User: How does this 90-residue minibinder sit on its target, an HD-region metal-dependent phosphohydrolase from Hyphomicrobiales?

Target: MTMTLGKAIALAAAAHRDETDSKSGEAYMLHVMRVVLAVRGGKERIVAALHDVVEHVEGWSFERLASEGCDAETVAAVDALTRRDGEAYLDFAKRAAANALARPVKIADLRDNLAAVLEHEPEETREEKARKYREALSLIGAAED

Starting binder: MSRRERRNERFARIIERAIEFMYESGLLDEREYRAAKRLLRKVARRGGVTENALVDLLASAALLFGPDDPEYDRRLERFMRKMLRLLRRR

Backbone model:
Amino acid sequence: MTMTLGKAIALAAAAHRDETDSKSGEAYMLHVMRVVLAVRGGKERIVAALHDVVEHVEGWSFERLASEGCDAETVAAVDALTRRDGEAYLDFAKRAAANALARPVKIADLRDNLAAVLEHEPEETREEKARKYREALSLIGAAED
Amino acid sequence: MSRRERRNERFARIIERAIEFMYESGLLDEREYRAAKRLLRKVARRGGVTENALVDLLASAALLFGPDDPEYDRRLERFMRKMLRLLRRR
């Protein structure tokens, strides 16, 4: 019972079904799809598909990821991408980027969130909200123009 | 026509194109294609096709790609890229 990309995407779609992305107003799963497509490799894409199910969706846990077929490396990467209570945002970004499998997923996640803010956020608050994502990208050595 | 109605009509067109793409690519057989088209028409008549219908289609398509298919990841990637391209605004 090994996790596959197709199974991961189906589980993520079900888990996020009624969730909206607060930045764009679109289905959260569309953000997930873009992150999946921004990374390379089969395990990176599985991690990308599942990267927010534990953080966002009741009924999901790291134990459930393992029972659905994720190997230990994949579970650890999703754990690295799951923000902890009271964790400062930049400390979270550093922790996620320190995990080799999670790092490209975190970069893709930050870039997608930045793009969404630049496209959808009202002009008066856009730069303030974009700064958060740019600071995180810079901190982990992935800044881009 | 309301803004919601225009958006729902756009989603219906996107899903129809995705179903046709799946059929033309061999991902659906004739029976599955006809069933998908009938379901789309029913949903469209009952108040419109929403983004949840797009997410449901993605989940269904992801399960159609079997783990024994040696082109599994490439086919799923191509489908996802097509769906996102169809969602892009003009």
């Amino acid at each position: 019972m090994t996790m596959t990309l197709g199974k991961a995407i189906a589980l993520a779609a079900a888990a996020h079904r009624d969730e909206t992305d607060s930045k764009s107003g679109e289905a959260y799963m569309l953000h997930v799809m873009r992150v999946v497509l921004a990374v390379r490799g089969g395990k990176e894409r599985i991690v990308a598909a599942l990267h927010d199910v534990v953080e966002h969706v009741e009924g999901w846990s790291f134990e459930r990821l393992a029972s659905e077929g994720c190997d230990a490396e994949t579970v650890a990467a999703v754990d690295a991408l799951t923000r902890r209570d009271g964790e400062a945002y930049l400390d979270f970004a550093k922790r996620a980027a320190a995990n080799a499998l999670a790092r490209p997923v975190k970069i893709a996640d930050l870039r997608d969130n930045l793009a969404a803010v630049l496209e959808h956020e009202p002009e008066e608050t856009r730069e303030e909200k974009a700064r958060k994502y740019r600071e995180a990208l810079s901190l982990i050595g992935a800044a881009e123009d | 026509m309301s803004r919601r109605e225009r958006r729902n009509e756009r989603f219906a067109r996107i899903i129809e194109r995705a179903i046709e793409f799946m059929y033309e690519s061999g991902l659906l057989d004739e029976r599955e294609y006809r069933a998908a088209k009938r379901l789309l028409r029913k949903v469209a008549r009952r108040g419109g096709v929403t983004e949840n219908a797009l997410v449901d289609l993605l989940a269904s398509a992801a399960l159609l790609f079997g783990p024994d298919d040696p082109e599994y990841d490439r086919r799923l990637e191509r489908f996802m890229r097509k769906m996102l391209r169809l969602l892009r605004r003009r």

Reply: Binder helix 3 lies along target I9, A10, A13 and M29, with polar contacts to loop residues R17, D18 and A27. Helix 4 covers target L5, M33 and L37. All structures and outcomes here are model predictions, so experiments might show something different. Each variant is compared with the baseline, the best design so far.

User: Binder Y72 touches target L5 and G6, hydrogen-bonding to the G6 backbone. Does Y to F at position 72 raise, lower or preserve binding?

Reply: It lowers predicted binding, so Y72 stays. F72 keeps only the G6 contact, probably because it lacks the bonding hydroxyl.

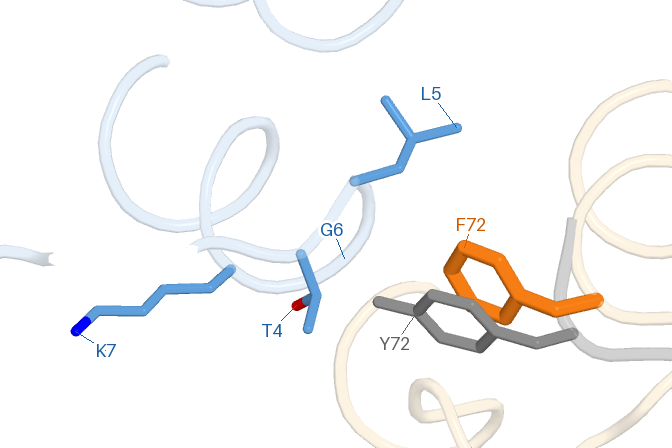
Y to F at position 72, with the old side chain gray, the new one orange, and target T4, L5, G6 and K7 blue. Throughout, dashed lines are the polar contacts of just the one model drawn; the text follows the consensus of the predictions, so the two can differ.

User: Binder E77 meets target L37 and forms a salt bridge with R45. After E to L at position 77, is binding more or less avid?

Reply: More avid, by prediction, making this the baseline. L77 touches target L5, L37 and R45, and binder A62, D73 and M83 gain contacts. Better nonpolar packing apparently outweighs losing both the salt bridge and Y72's hydrogen bond.

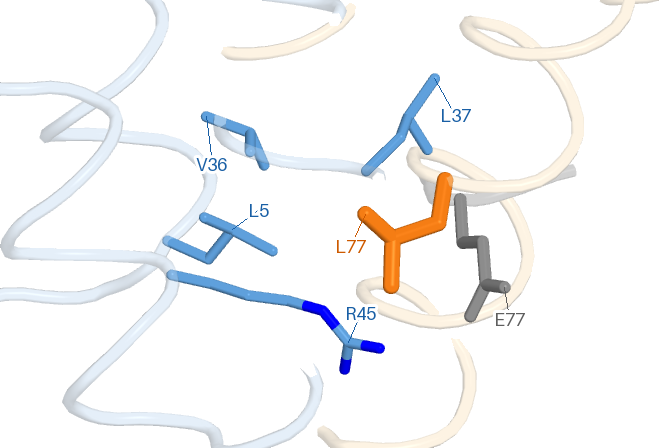
E to L at position 77, beside target L5, V36, L37 and R45.

User: Binder A59 grazes target A10 and A13, while L87 rests against target L30. A to H at position 59 with L to V at position 87 would impair recognition. True?

Reply: Not true; modelled recognition improves, and both edits carry forward. H59 sits against target A10, A13 and A14, while V87 only brushes L30. Histidine plausibly fills space over these small alanines, though neither edit is tested alone.

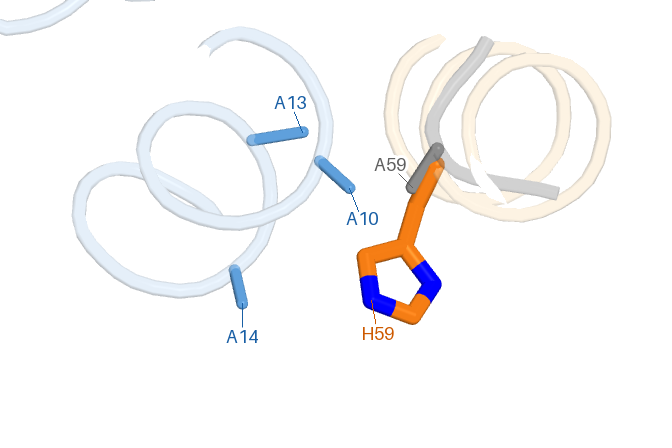
A to H at position 59, beside target A10, A13 and A14.

User: Binder A35 has no stable contact; E51 touches target E26 and A27, hydrogen-bonding to the latter's backbone. What do A to E at position 35 and E to G at position 51 do to binding?

Reply: They lower predicted binding sharply. E35 stays off the interface, G51 hardly reaches A27, and binder H59 loses target A13. Losing the hold on the loop is the likelier cause.

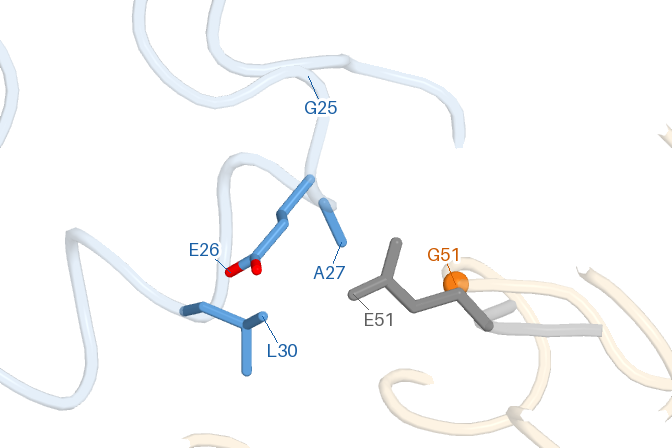
E to G at position 51, beside target G25, E26, A27 and L30.

User: Binder L63 contacts target A10, and L84 contacts target L30, M33 and R34. After L to Y at position 63 and L to I at position 84, is binding tighter or weaker?

Reply: Weaker, as modelled. Y63 retains A10, but I84 loses L30 and binder H59 loses target A13. The leucines' shapes may simply fit better.

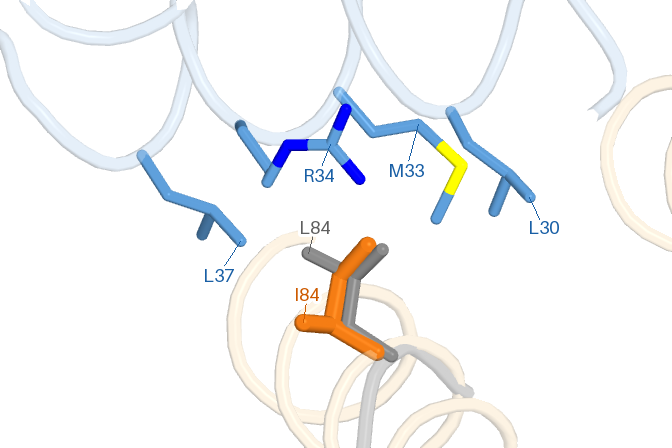
L to I at position 84, beside target L30, M33, R34 and L37.

User: Take E to W at position 51, V to Y at 55, Y to N at 72 and L to W at 77. The old residues respectively touch target E26 and A27; A13, R17 and M29; G6; and L5, L37 and R45. Recognition would suffer. True?

Reply: True, predicted recognition suffers greatly. The binder cannot be placed reliably, so its contacts are unknown. Three bulky aromatics may overcrowd the interface.

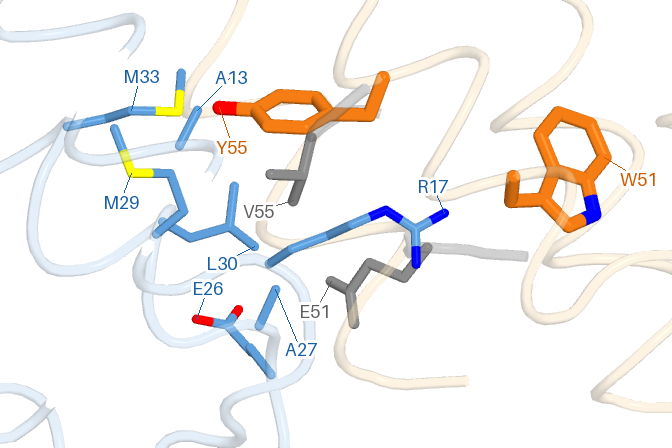
V to Y at position 55 and E to W at 51, overlaid on the earlier pose beside target A13, R17, E26, A27 and M29.

User: Consider H to N at position 59, L to Y at 63, Y to F at 72 and L to V at 77. The old residues cover target A10, A13 and A14; A10; G6; and L5, L37 and R45. Does binding rise, fall or hold?

Reply: Computed binding falls steeply. On the target, N59 keeps only A13, Y63 skims A10, F72 has no lasting contact, and V77 keeps only R45. Thinner packing across both helices probably explains it.

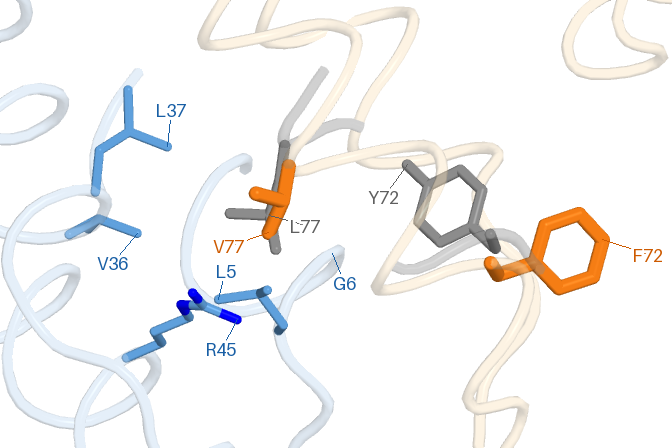
L to V at position 77 and Y to F at 72, beside target L5, G6, V36, L37 and R45.

User: Binder D56 forms a salt bridge with target R17. After D to E at position 56, is binding more or less avid?

Reply: Far less avid, by prediction. E56 keeps the bridge and lies against R17, while binder V55 loses that arginine. The extra length may disturb the local fit, but the contacts hardly explain so large a drop.

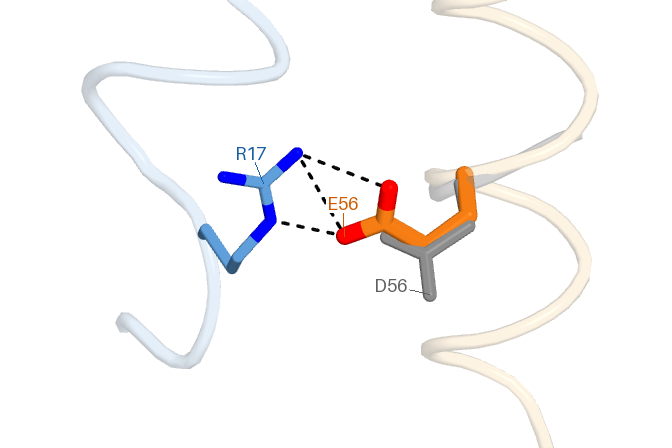
D to E at position 56, beside target R17.

User: Binder R7, in helix 1, makes no persistent target contact. R to E at position 7 would impair recognition. True?

Reply: Not true; predicted recognition improves, and E7 joins the baseline. It also sits off the interface, so contacts do not explain the gain.

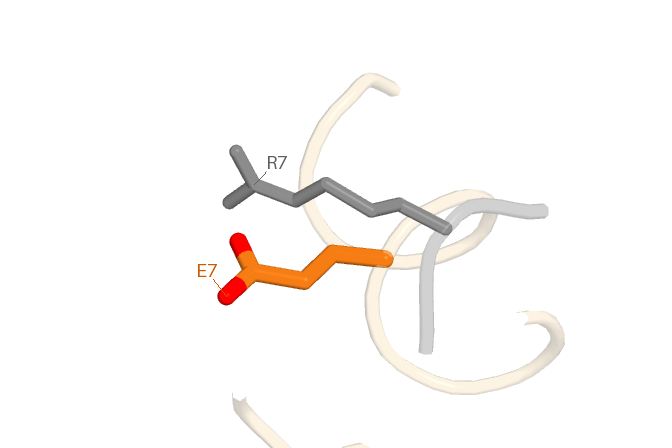
R to E at position 7, with no target residue close enough to draw.

User: Binder N52 touches target R17 and hydrogen-bonds to D18; the binder's loop residue G66 has no stable partner. Do N to S at position 52 and G to A at position 66 raise, lower or preserve binding?

Reply: They lower modelled binding. A66 gains a backbone hydrogen bond to target T4, which apparently cannot offset S52 losing both partners.

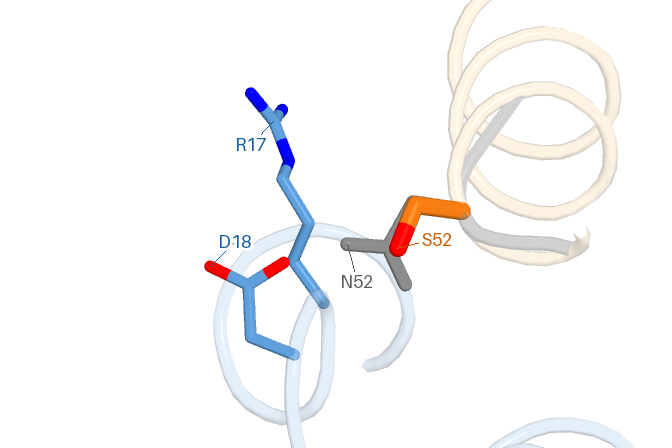
N to S at position 52, beside target R17 and D18.

User: With N to S at position 52 alone, replacing that same partner of target R17 and D18, is binding tighter or weaker?

Reply: Weaker, by prediction. S52 only grazes R17, and serine is probably too short to bond with D18.

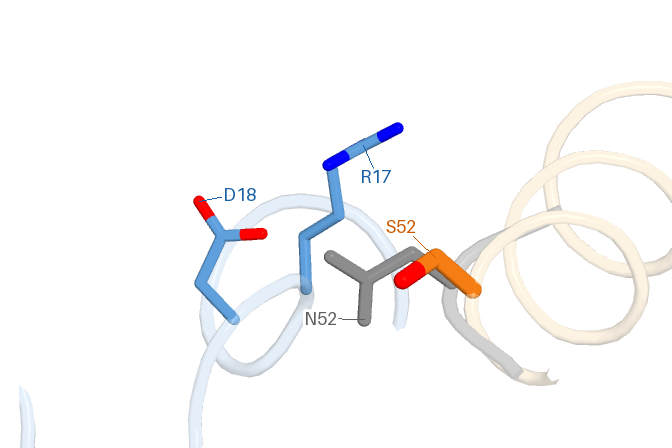
N to S at position 52 alone, beside target R17 and D18.

User: Binder loop residues G66 and D68 lack lasting target contacts. G to A at position 66 with D to G at position 68 would impair recognition. True?

Reply: Not true; computed recognition stays about level, and the baseline stands. A66 makes its backbone bond to target T4 and G68 brushes T4, apparently with little net benefit.

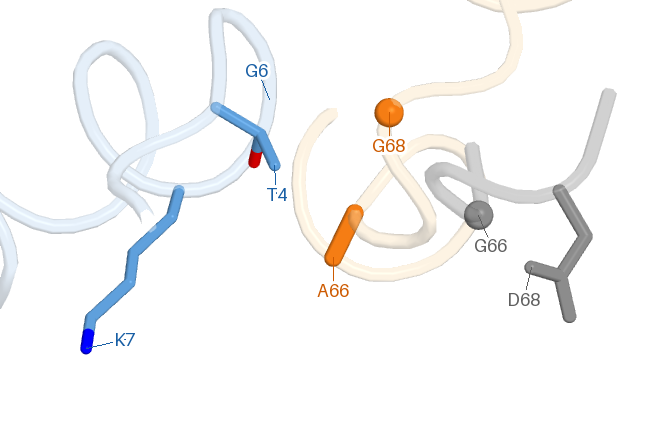
G to A at position 66 and D to G at 68, with the old binder overlaid on the new pose, beside target T4, G6 and K7.

User: Binder V55 nestles among target A13, R17 and M29. Does V to A at position 55 raise, lower or preserve binding?

Reply: It greatly lowers predicted binding. A55 scarcely reaches A13, likely leaving a gap that a new hydrogen bond from binder H59 to target A10's backbone cannot make up for.

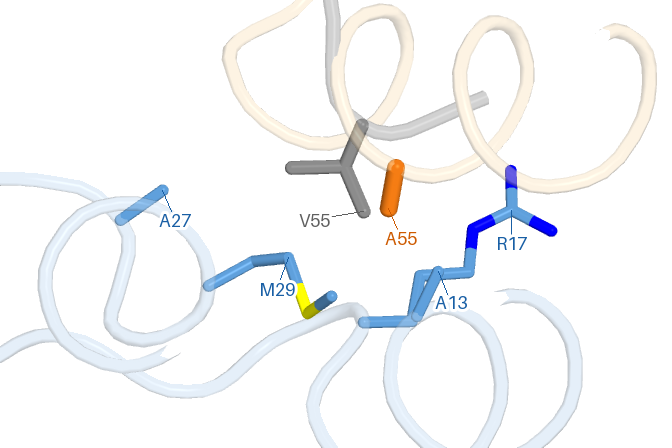
V to A at position 55, beside target A13, R17, A27 and M29.

User: Take N to W at position 52, L to E at 77, M to W at 80 and M to I at 83. The old residues meet target R17 and D18; L5, L37 and R45; I9, M33, V36 and L37; and M33. Is binding more or less avid?

Reply: Much less avid, as modelled, with no dependable bound arrangement. Tryptophan's bulk and the charge restored at 77 could both contribute.

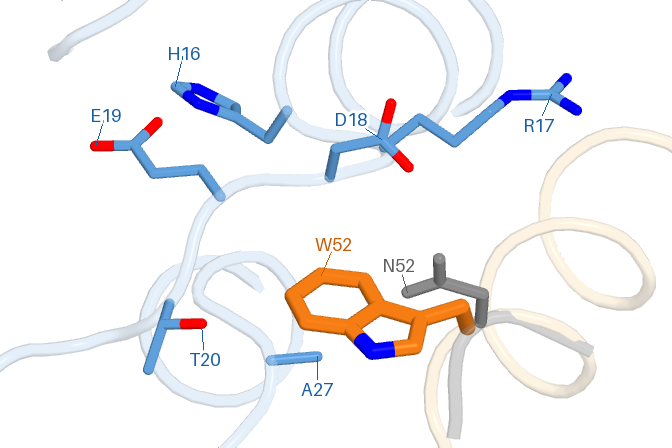
N to W at position 52, beside target H16, R17, D18, E19, T20 and A27.

User: Binder E51 holds target E26 and A27, while P70 in helix 4 has no regular partner. E to G at position 51 with P to D at position 70 would impair recognition. True?

Reply: True, predicted recognition is badly impaired. G51 merely skims target A27 and L30, D70 stays unengaged, and binder N52 loses target R17 and D18. Both variants with G51 fare poorly, which implicates it without isolating it.

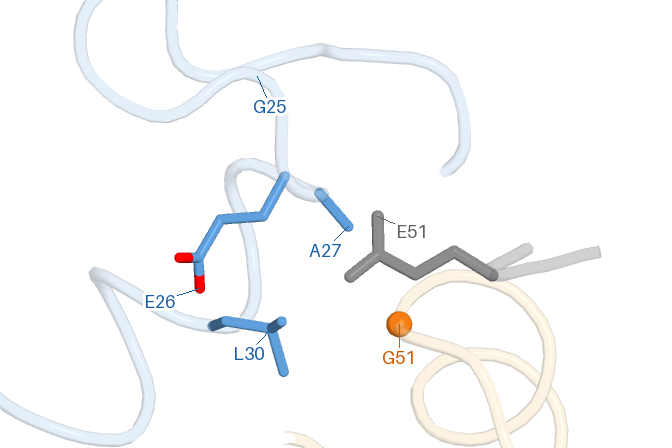
E to G at position 51, near target G25, E26, A27 and L30.

User: Binder S25, in helix 1, lies off the interface. Does S to E at position 25 raise, lower or preserve binding?

Reply: It roughly preserves computed binding and is not kept. Binder H59 loses target A13, but E25 gains no partner, which may be why little changes.

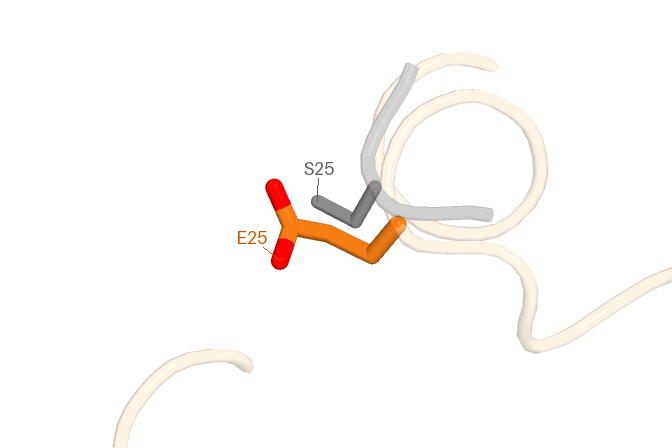
S to E at position 25, with no target residue close enough to draw.

User: Binder V55 touches target A13, R17 and M29; M80 touches target I9, M33, V36 and L37. After V to T at position 55 and M to W at position 80, is binding tighter or weaker?

Reply: Far weaker, by prediction. T55 disengages, W80 keeps only M33, and binder E51 releases the target loop. A polar hydroxyl and a rigid ring probably suit these nonpolar sites poorly.

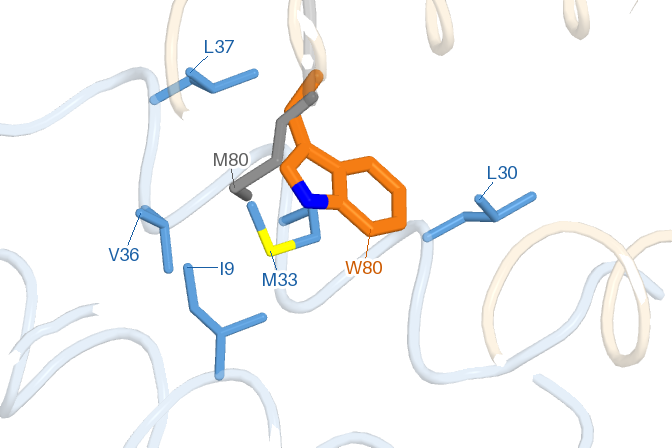
M to W at position 80, beside target I9, L30, M33, V36 and L37.

User: Consider L to I at position 28, G to E at 48 and G to A at 66, all in binder loops, plus A to S at 53 in helix 3. None of the old residues consistently touches the target. Recognition would suffer. True?

Reply: Not true; modelled recognition improves, and all four are kept. Only A66 gains a contact, the backbone bond to target T4, while binder V55 loses target R17. Earlier variants have that bond without improving, so the cause is unresolved.

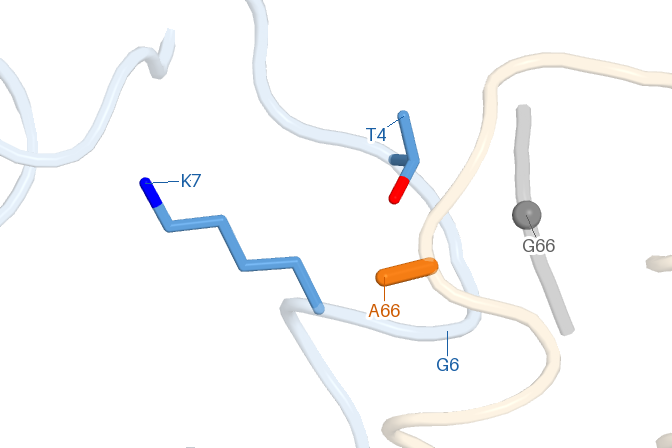
G to A at position 66, with the old binder overlaid on the new pose, beside target T4, G6 and K7.

User: Which design is best overall?

Reply: This latest baseline, predicted to bind far better than the start, with a confidently modelled interface. It carries E7, I28, E48, S53, H59, A66, L77 and V87.

Final binder: MSRRERENERFARIIERAIEFMYESGLIDEREYRAAKRLLRKVARRGEVTENSLVDLLHSAALLFAPDDPEYDRRLLRFMRKMLRLVRRR

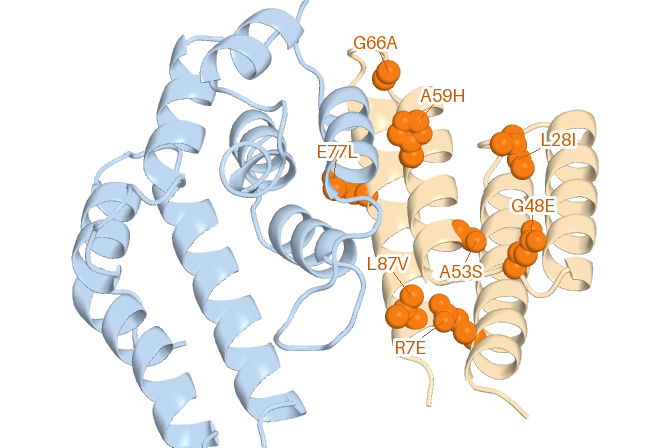
The final complex, with the target pale blue, the binder pale orange, and side chains that differ from the start as orange spheres.

User: What does this target want from a binder?

Reply: The predictions favor a snug nonpolar core with a precise polar edge. At the edge, binder E51 bonds to target A27's backbone, N52 bonds to target D18, and D56 pairs with target R17, where aspartate does much better than glutamate.

In helix 3, they favor compact, nonpolar V55 against target A13 and M29, alongside binder L58, A62 and L63, and possibly H59 over the target's alanines. In helix 4, leucine beats glutamate at 77, joining L76, flexible M80 and L84 over target L5, I9, M33 and L37.

They argue against shrinking binder residues 52 or 55, lengthening 56 and removing Y72's hydroxyl. Glycine at 51 and tryptophan at 51, 52, 77 or 80 also look unfavorable, though that evidence comes only from combined edits.